The target was the bacterial PTS fructose transporter subunit IIB, possibly a single domain of it.

Target sequence: MKIVGVTSCPSGVAHTYMAAEALQNAGEEKGYEVHIETQGAGGADNTLTVEQIADADYVVLTNDTSIRGIQRFKGKKVIELSSTVIIEKSGALMNKLAKM

Starting nanobody (VHH), numbered sequentially along the chain: QVQLQESGGGLVQAGGSLRLSCAASGGDFRKYNFGWFRQAPGKEREFVAASLPPGGSTYYADSVRGRFTISRDNAKNTVYLEMNSLKPEDTAVYYCAADPVDITRPEDPDSWLFWGQGTQVTVSS

A model of the two together, with the target as the first chain:
């Protein structure tokens, strides 16, 4: 299972990075390949490559604020969740994806 | 993010009918999968019914097939569970569930990310 994601939140600080960490940790626990781009106050980190996006089975996006470059995911299976939900439910999300 | 609020529960006599409502807000209602689960005291949460994307399949647990109907009202962003021929064993807290991602195992609670708080249905003899 290959997952990519983009996290962002209004402040561009805590929830942006906490959601990314939650996805990374939950996905790795399931043995998934996970790549998360953060769009924080200081700019983007871990910008997703075209290959990573093309190879992804699912795309996870925060919906707290707009995501730069969202057109990169046209045609992909996109899951939009708030950063708070991702932090709280990333384990449940990865369990669900494992059974699909 | 989607929020779910159940209503319509109550006390009803065996053989009676009841309609549960689940108001959904904070998302694109037409794209969500919706389901109903129930939990009786001392038992695990069990599947009742599911409606997968608008125009998609409906699924029912064997114990309720032919008696219960799941439906949607897109104008009101509301999912219904119409329950007929109620039996004492239908007594439970009924939960609305929703999920924006494809569901291959609707009977499994782990397939569903979002849950309401539940509404009590009590069927007396």
């Amino acid at each position: 299972m290959k997952i990519v994601g983009v996290t962002s939140c209004p402040s561009g600080v805590a929830h942006t990075y906490m959601a990314a960490e939650a996805l990374q940790n939950a996905g790795e626990e399931k043995g998934y390949e996970v790549h998360i781009e953060t769009q924080g106050a200081g700019g983007a980190d871990n910008t997703l490559t075209v290959e990573q996006i093309a190879d992804a089975d699912y795309v996870v996006l925060t919906n707290d604020t707009s995501i730069r470059g969202i057109q990169r995911f046209k045609g992909k299976k996109v899951i939009e969740l708030s950063s708070t939900v991702i932090i709280e439910k990333s384990g449940a999300l990865m369990n669900k994806l494992a059974k699909m | 993010q989607v929020q779910l609020q159940e209503s319509g529960g109550g006390l009803v006599q065996a053989g009676g009918s009841l309609r549960l409502s689940c108001a959904a807000s904070g998302g694109d209602f037409r794209k969500y999968n919706f389901g109903w689960f129930r939990q009786a005291p001392g038992k695990e949460r069990e599947f009742v019914a599911a409606s997968l994307p608008p125009g998609g399949s409906t699924y029912y647990a064997d114990s309720v097939r032919g008696r219960f109907t799941i439906s949607r009202d897109n104008a009101k962003n509301t999912v219904y569970l119409e329950m007929n021929s109620l039996k004492p064993e239908d007594t439970a807290v009924y939960y609305c569930a929703a999920d924006p991602v494809d569901i291959t195992r609707p009977e499994d609670p782990d397939s569903w990310l979002f849950w309401g708080q539940g509404t009590q249905v009590t069927v007396s003899s």

All structures and binding effects described here, however plausible, were predicted rather than measured.

The first mutant carried D110E in the binder's CDR3, where the aspartate formed a salt bridge with target K99. It was predicted to bind about as well as the parent sequence (the best design so far), and the mutation was not kept. E110 preserved the salt bridge and also packed against K99, suggesting that either acidic side chain could reach this flexible lysine.

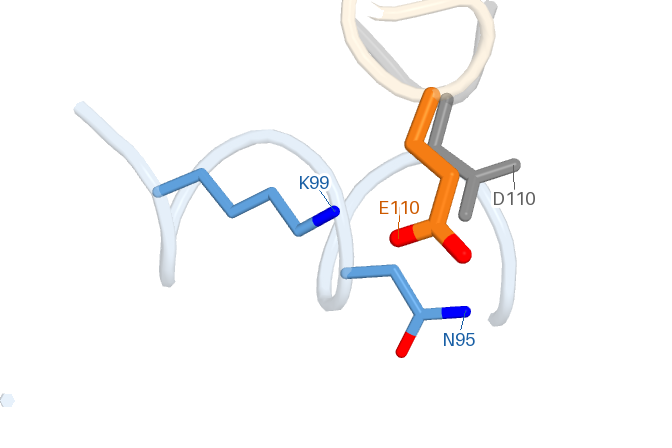
Binder mutation D110E near target N95 and K99, with the old side chain in gray, the new one in orange and target residues in blue. Here and below, any dashes link polar atoms that lie close in one sampled model; the text follows the consensus of the predictions, so the two can differ.

V101I and I103V were introduced together in CDR3. V101 lay against target I79, K96 and M100, while I103 only grazed K96. The modelled interface was more stable, and this mutant became the parent sequence. Both new residues kept the same partners, and Q1 in the binder's framework gained a hydrogen bond to target S82. The extra carbon of isoleucine may have filled the largely nonpolar patch better, although neither mutation was tested alone.

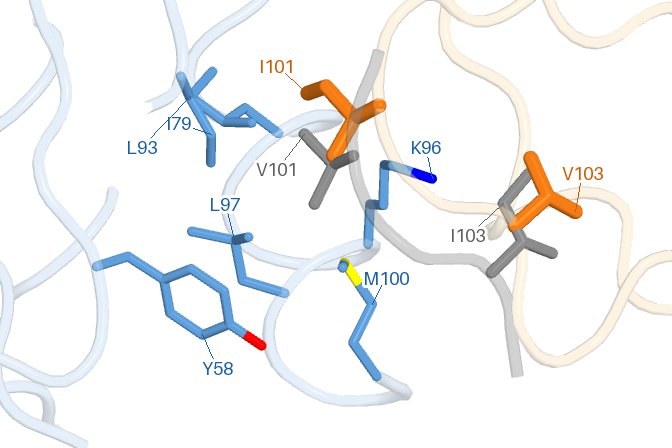
V101I and I103V, shown with target residues including I79, K96 and M100.

The next mutant combined R105W and S111E in CDR3. R105 had marginal contact with target K99, and the main chain of S111 was hydrogen-bonded to target K96. Together the changes sharply decreased predicted affinity and were discarded. No reliable binding mode emerged. A bulky indole or a longer, charged side chain might have disturbed the loop, but their effects could not be separated.

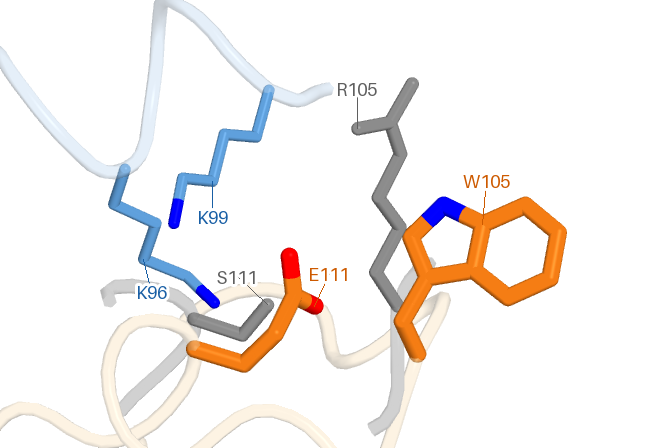
R105W and S111E, shown with target K96 and K99.

R105G removed the binder side chain that brushed target K99. The predicted hold on the target was weaker, and arginine was retained. G105 made no consistent contact with the target. So slight a lost contact hardly explained the result; glycine may instead have made CDR3 more flexible and costlier to order on binding.

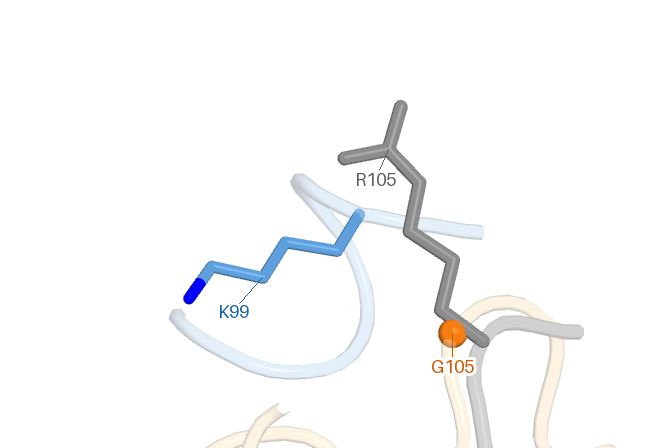
R105G, shown with target K99.

T104P replaced a CDR3 threonine that lightly touched target K99 and M100. In the prediction, this mutant bound much like the parent sequence, which stayed unchanged. P104 rested against M100. The loop apparently accommodated the rigid ring, but the added nonpolar contact brought no evident benefit.

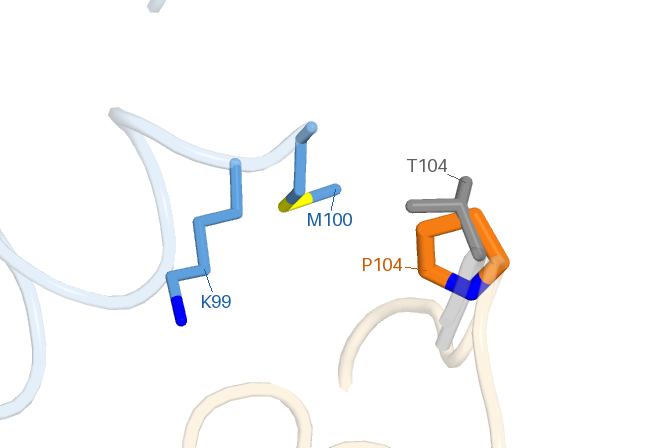
T104P, shown with target K99 and M100.

I101W was paired with L113D, also in CDR3. I101 sat against target I79, K96 and M100, while L113 contacted target A92 and made a main-chain hydrogen bond to target K89. The computed interface was far less stable, and both mutations were dropped. The mutant could not be placed on the target with confidence. Tryptophan may have been too large for its patch, and aspartate put a charge on a nonpolar surface; either could have sufficed.

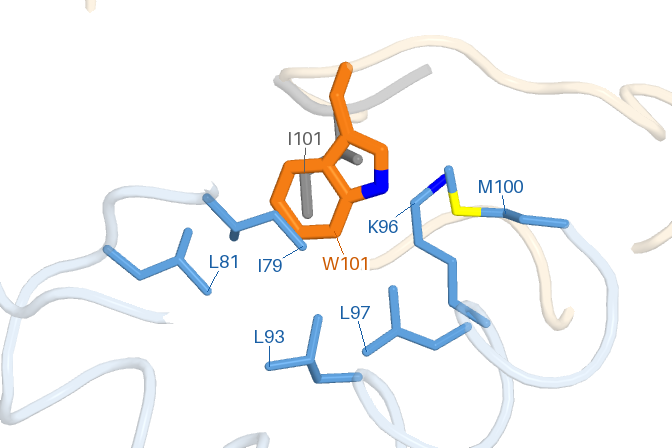
I101W beside target I79, K96 and M100, with the mutant superimposed on the parent's pose.

D99N altered the CDR3 aspartate that lay against target K96 and formed a salt bridge with it. This change greatly decreased predicted affinity and was not adopted. The model gave no dependable complex. Because asparagine is nearly the same size as aspartate but neutral, the result pointed to the negative charge as an important part of the interaction.

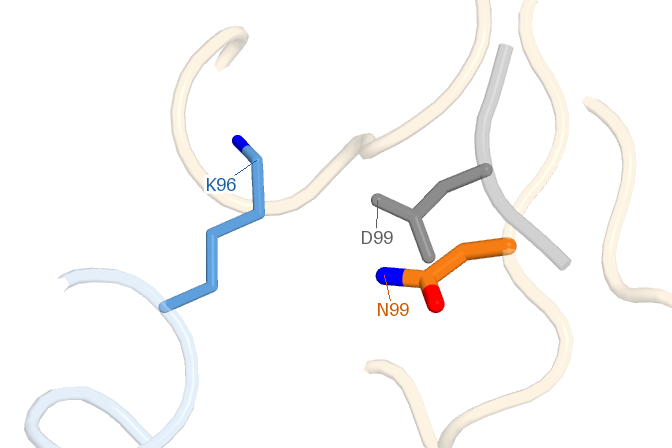
D99N, shown with target K96.

Another mutant combined D99E with T104P, changing the binder's salt-bridge partner for target K96 and the threonine at the edge of target K99 and M100. Its hold on the target was predicted to be much weaker, and it was set aside. No convincing bound arrangement was found. Since T104P alone had been neutral, D99E was the likelier cause, implying that position 99 needed the short reach of aspartate as well as its charge.

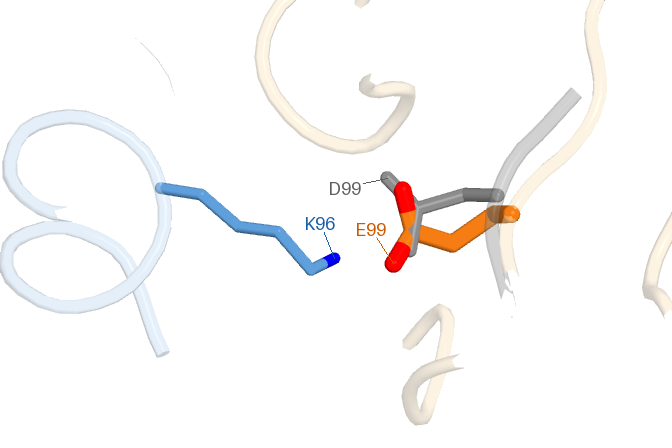
D99E, shown with target K96.

L113Q changed the binder leucine that contacted target A92 and hydrogen-bonded through its main chain to target K89. The mutant was predicted to be a far weaker binder than the parent sequence and was not kept. Its position on the target was uncertain. Glutamine could in principle make the same main-chain bond, so the loss more probably came from placing a polar amide where a hydrophobic side chain had met the target helix.

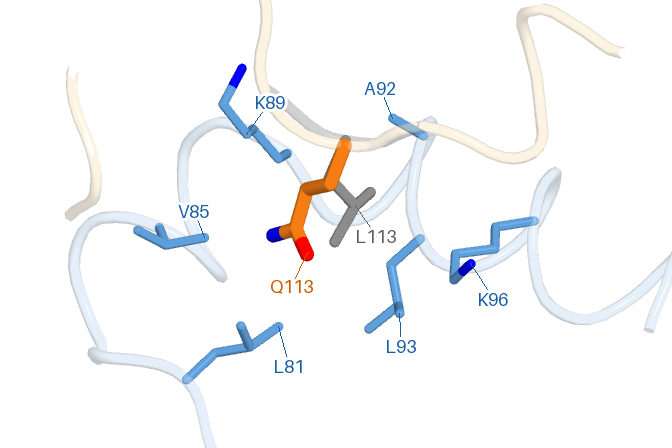
L113Q among target L81, K89, A92 and L93, with the mutant superimposed on the parent's pose.

P100H replaced a CDR3 proline that made only glancing contact with target L81. The interface was computed to be more stable, and the mutation joined V101I and I103V in the parent sequence. H100 formed a hydrogen bond to the backbone of target E80, while binder Q1 exchanged its hydrogen bond to target S82 for a packing contact. Histidine plausibly helped by offering the target strand a polar partner that the proline ring could not provide.

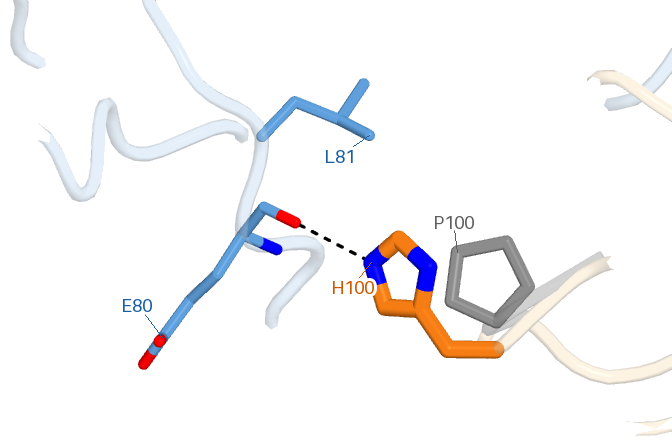
P100H, shown with target E80 and L81.

T104D and D108Y were made together in CDR3. T104 skimmed target K99 and M100, and D108 formed a salt bridge with K99. The pair markedly lowered predicted affinity and was not carried forward. D104 only grazed M100, and Y108 had no persistent target contact. Loss of the salt bridge was a reasonable explanation, though a cost from the new charge at 104 could not be excluded.

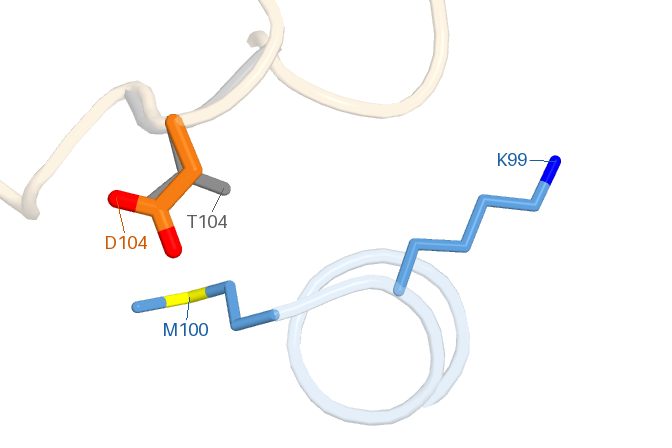
T104D, shown with target K99 and M100.

D110H and S111K changed adjacent binder residues. D110 leaned on target K99 and was salt-bridged to it, while the main chain of S111 bonded to target K96. The modelled hold on the target was much weaker, and the parent sequence was retained. No well-defined complex was obtained. Removing an acid and adding a lysine probably made the loop less complementary to the target's lysines, although the share of each mutation was unknown.

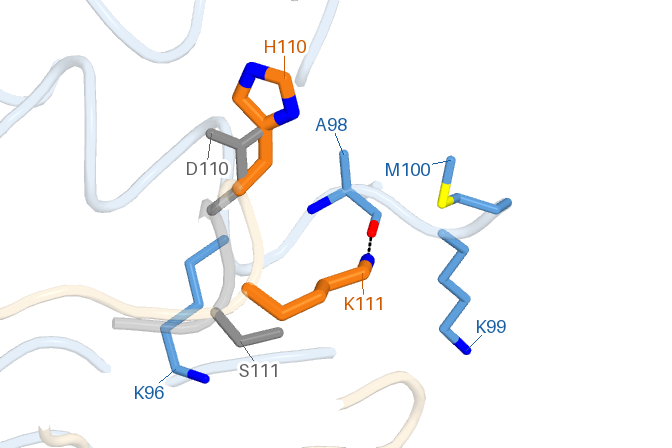
D110H and S111K, shown with target K96, A98, K99 and M100.

D108E lengthened a binder side chain that formed a salt bridge with target K99. This mutant was predicted to bind more weakly than the parent sequence and was discarded. E108 kept the salt bridge, and binder T104 gained a hydrogen bond to the K99 backbone, but binder Q1 no longer packed against target S82. These contacts did not clearly explain the decline; the longer side chain may have shifted the fit.

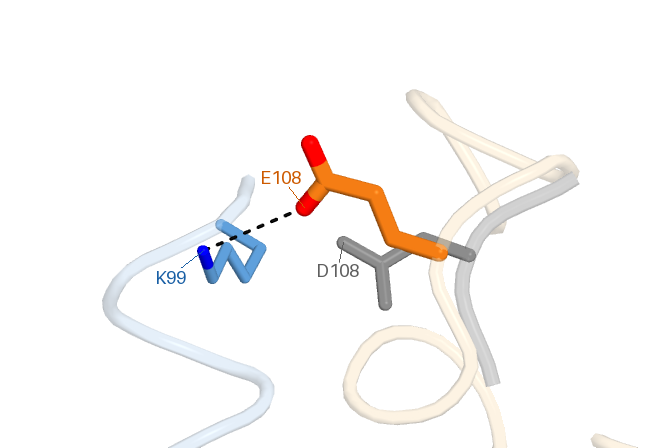
D108E, shown with target K99.

D99L substituted a hydrocarbon side chain for the binder carboxylate paired with target K96. The predicted interface was far less stable, so aspartate stayed. The model again failed to settle on a binding mode. Together with the asparagine and glutamate mutants, this suggested that K96 needed a precisely placed negative charge, for which nonpolar contact was no substitute.

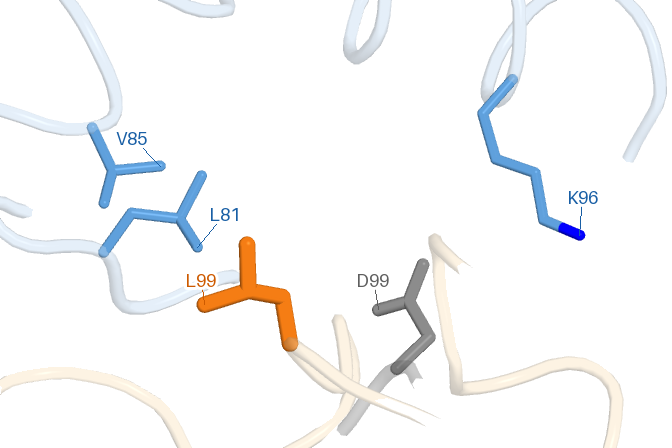
D99L, shown with target L81, V85 and K96.

L113D was then examined alone. In the current parent sequence, binder L113 nestled against target L81, A92 and L93 and kept its main-chain bond to target K89. The change severely reduced predicted affinity and was not retained. No trustworthy placement resulted, probably because burying a carboxylate among nonpolar residues was costly. L113D could therefore have accounted for the earlier loss with I101W, leaving the effect of tryptophan unresolved.

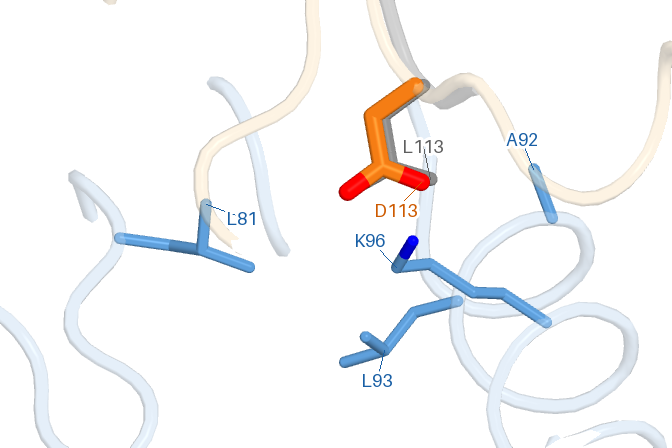
L113D among target L81, A92, L93 and K96, with the mutant superimposed on the parent's pose.

D102E extended a CDR3 residue whose main chain was hydrogen-bonded to target K96. The binder's hold on the target was predicted to be stronger, and the mutation was added to the parent sequence. E102 made the same bond and no new contact, so the contacts left the gain unexplained. A longer acid may have been better placed near the positively charged target helix.

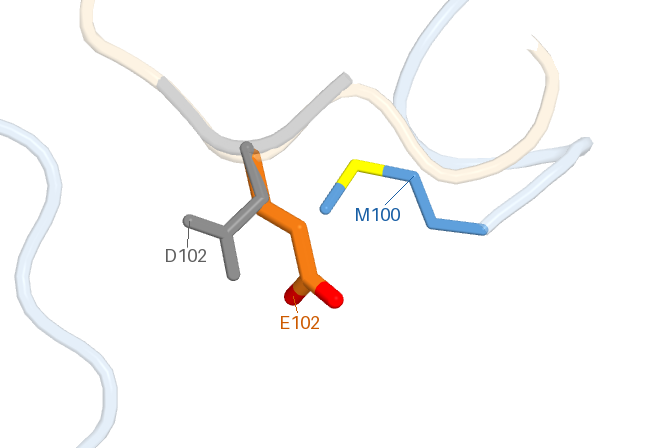
D102E, shown with target M100.

R105K was combined with L113T. Binder R105 just reached target K99, while L113 lay against target L81, K89, A92 and L93 and bonded to K89 through its main chain. The mutant was predicted to be a much weaker binder and was dropped. Its bound geometry remained undetermined. A smaller, more polar threonine probably suited the site poorly, in line with the other substitutions at 113, but R105K may also have contributed.

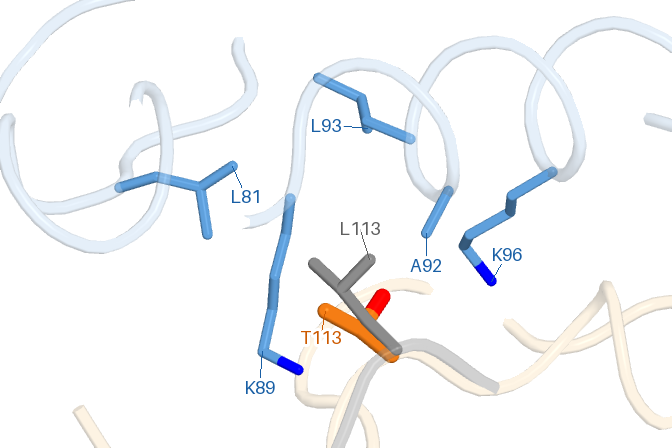
L113T among target L81, K89, A92 and L93, with the mutant superimposed on the parent's pose.

The best design overall carried P100H, V101I, D102E and I103V. It had a confidently modelled interface and was predicted to bind far better than the starting nanobody.

Final sequence: QVQLQESGGGLVQAGGSLRLSCAASGGDFRKYNFGWFRQAPGKEREFVAASLPPGGSTYYADSVRGRFTISRDNAKNTVYLEMNSLKPEDTAVYYCAADHIEVTRPEDPDSWLFWGQGTQVTVSS

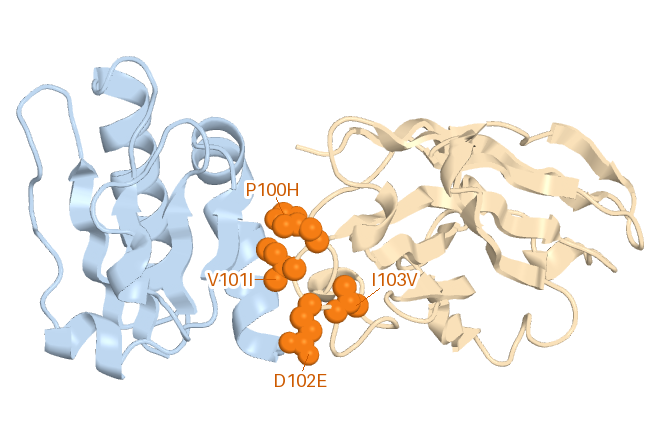
The whole final complex, with the target in pale blue, the binder in pale orange and side chains that differ from the start as orange spheres.

The predictions favored a binder that met the target's lysines with acids and covered the neighboring nonpolar surface. Target K96 was best served by aspartate at binder position 99, alongside main-chain hydrogen bonds from 102 and 111, with glutamate preferred at 102. Target K99 paired with aspartate at 108 and with either acid at 110. Binder L113 covered target L81, A92 and L93, while F114 and framework Q1, neither of which was varied, lay against L81 and V85. Isoleucine at 101, introduced with valine at 103, suited target I79 and M100, and histidine at 100 supplied a hydrogen bond to the backbone of target E80. Position 104 tolerated proline.

The predictions argued against polar or charged residues at binder position 113, neutralizing or lengthening D99, lengthening D108 and placing glycine at 105. Removing the acids facing target K99 or putting a charge at 111 also appeared unfavorable, though only in double mutants. Overall, the models favored keeping the salt bridges and the hydrophobic leucine intact while refining the CDR3 segment from 100 to 103.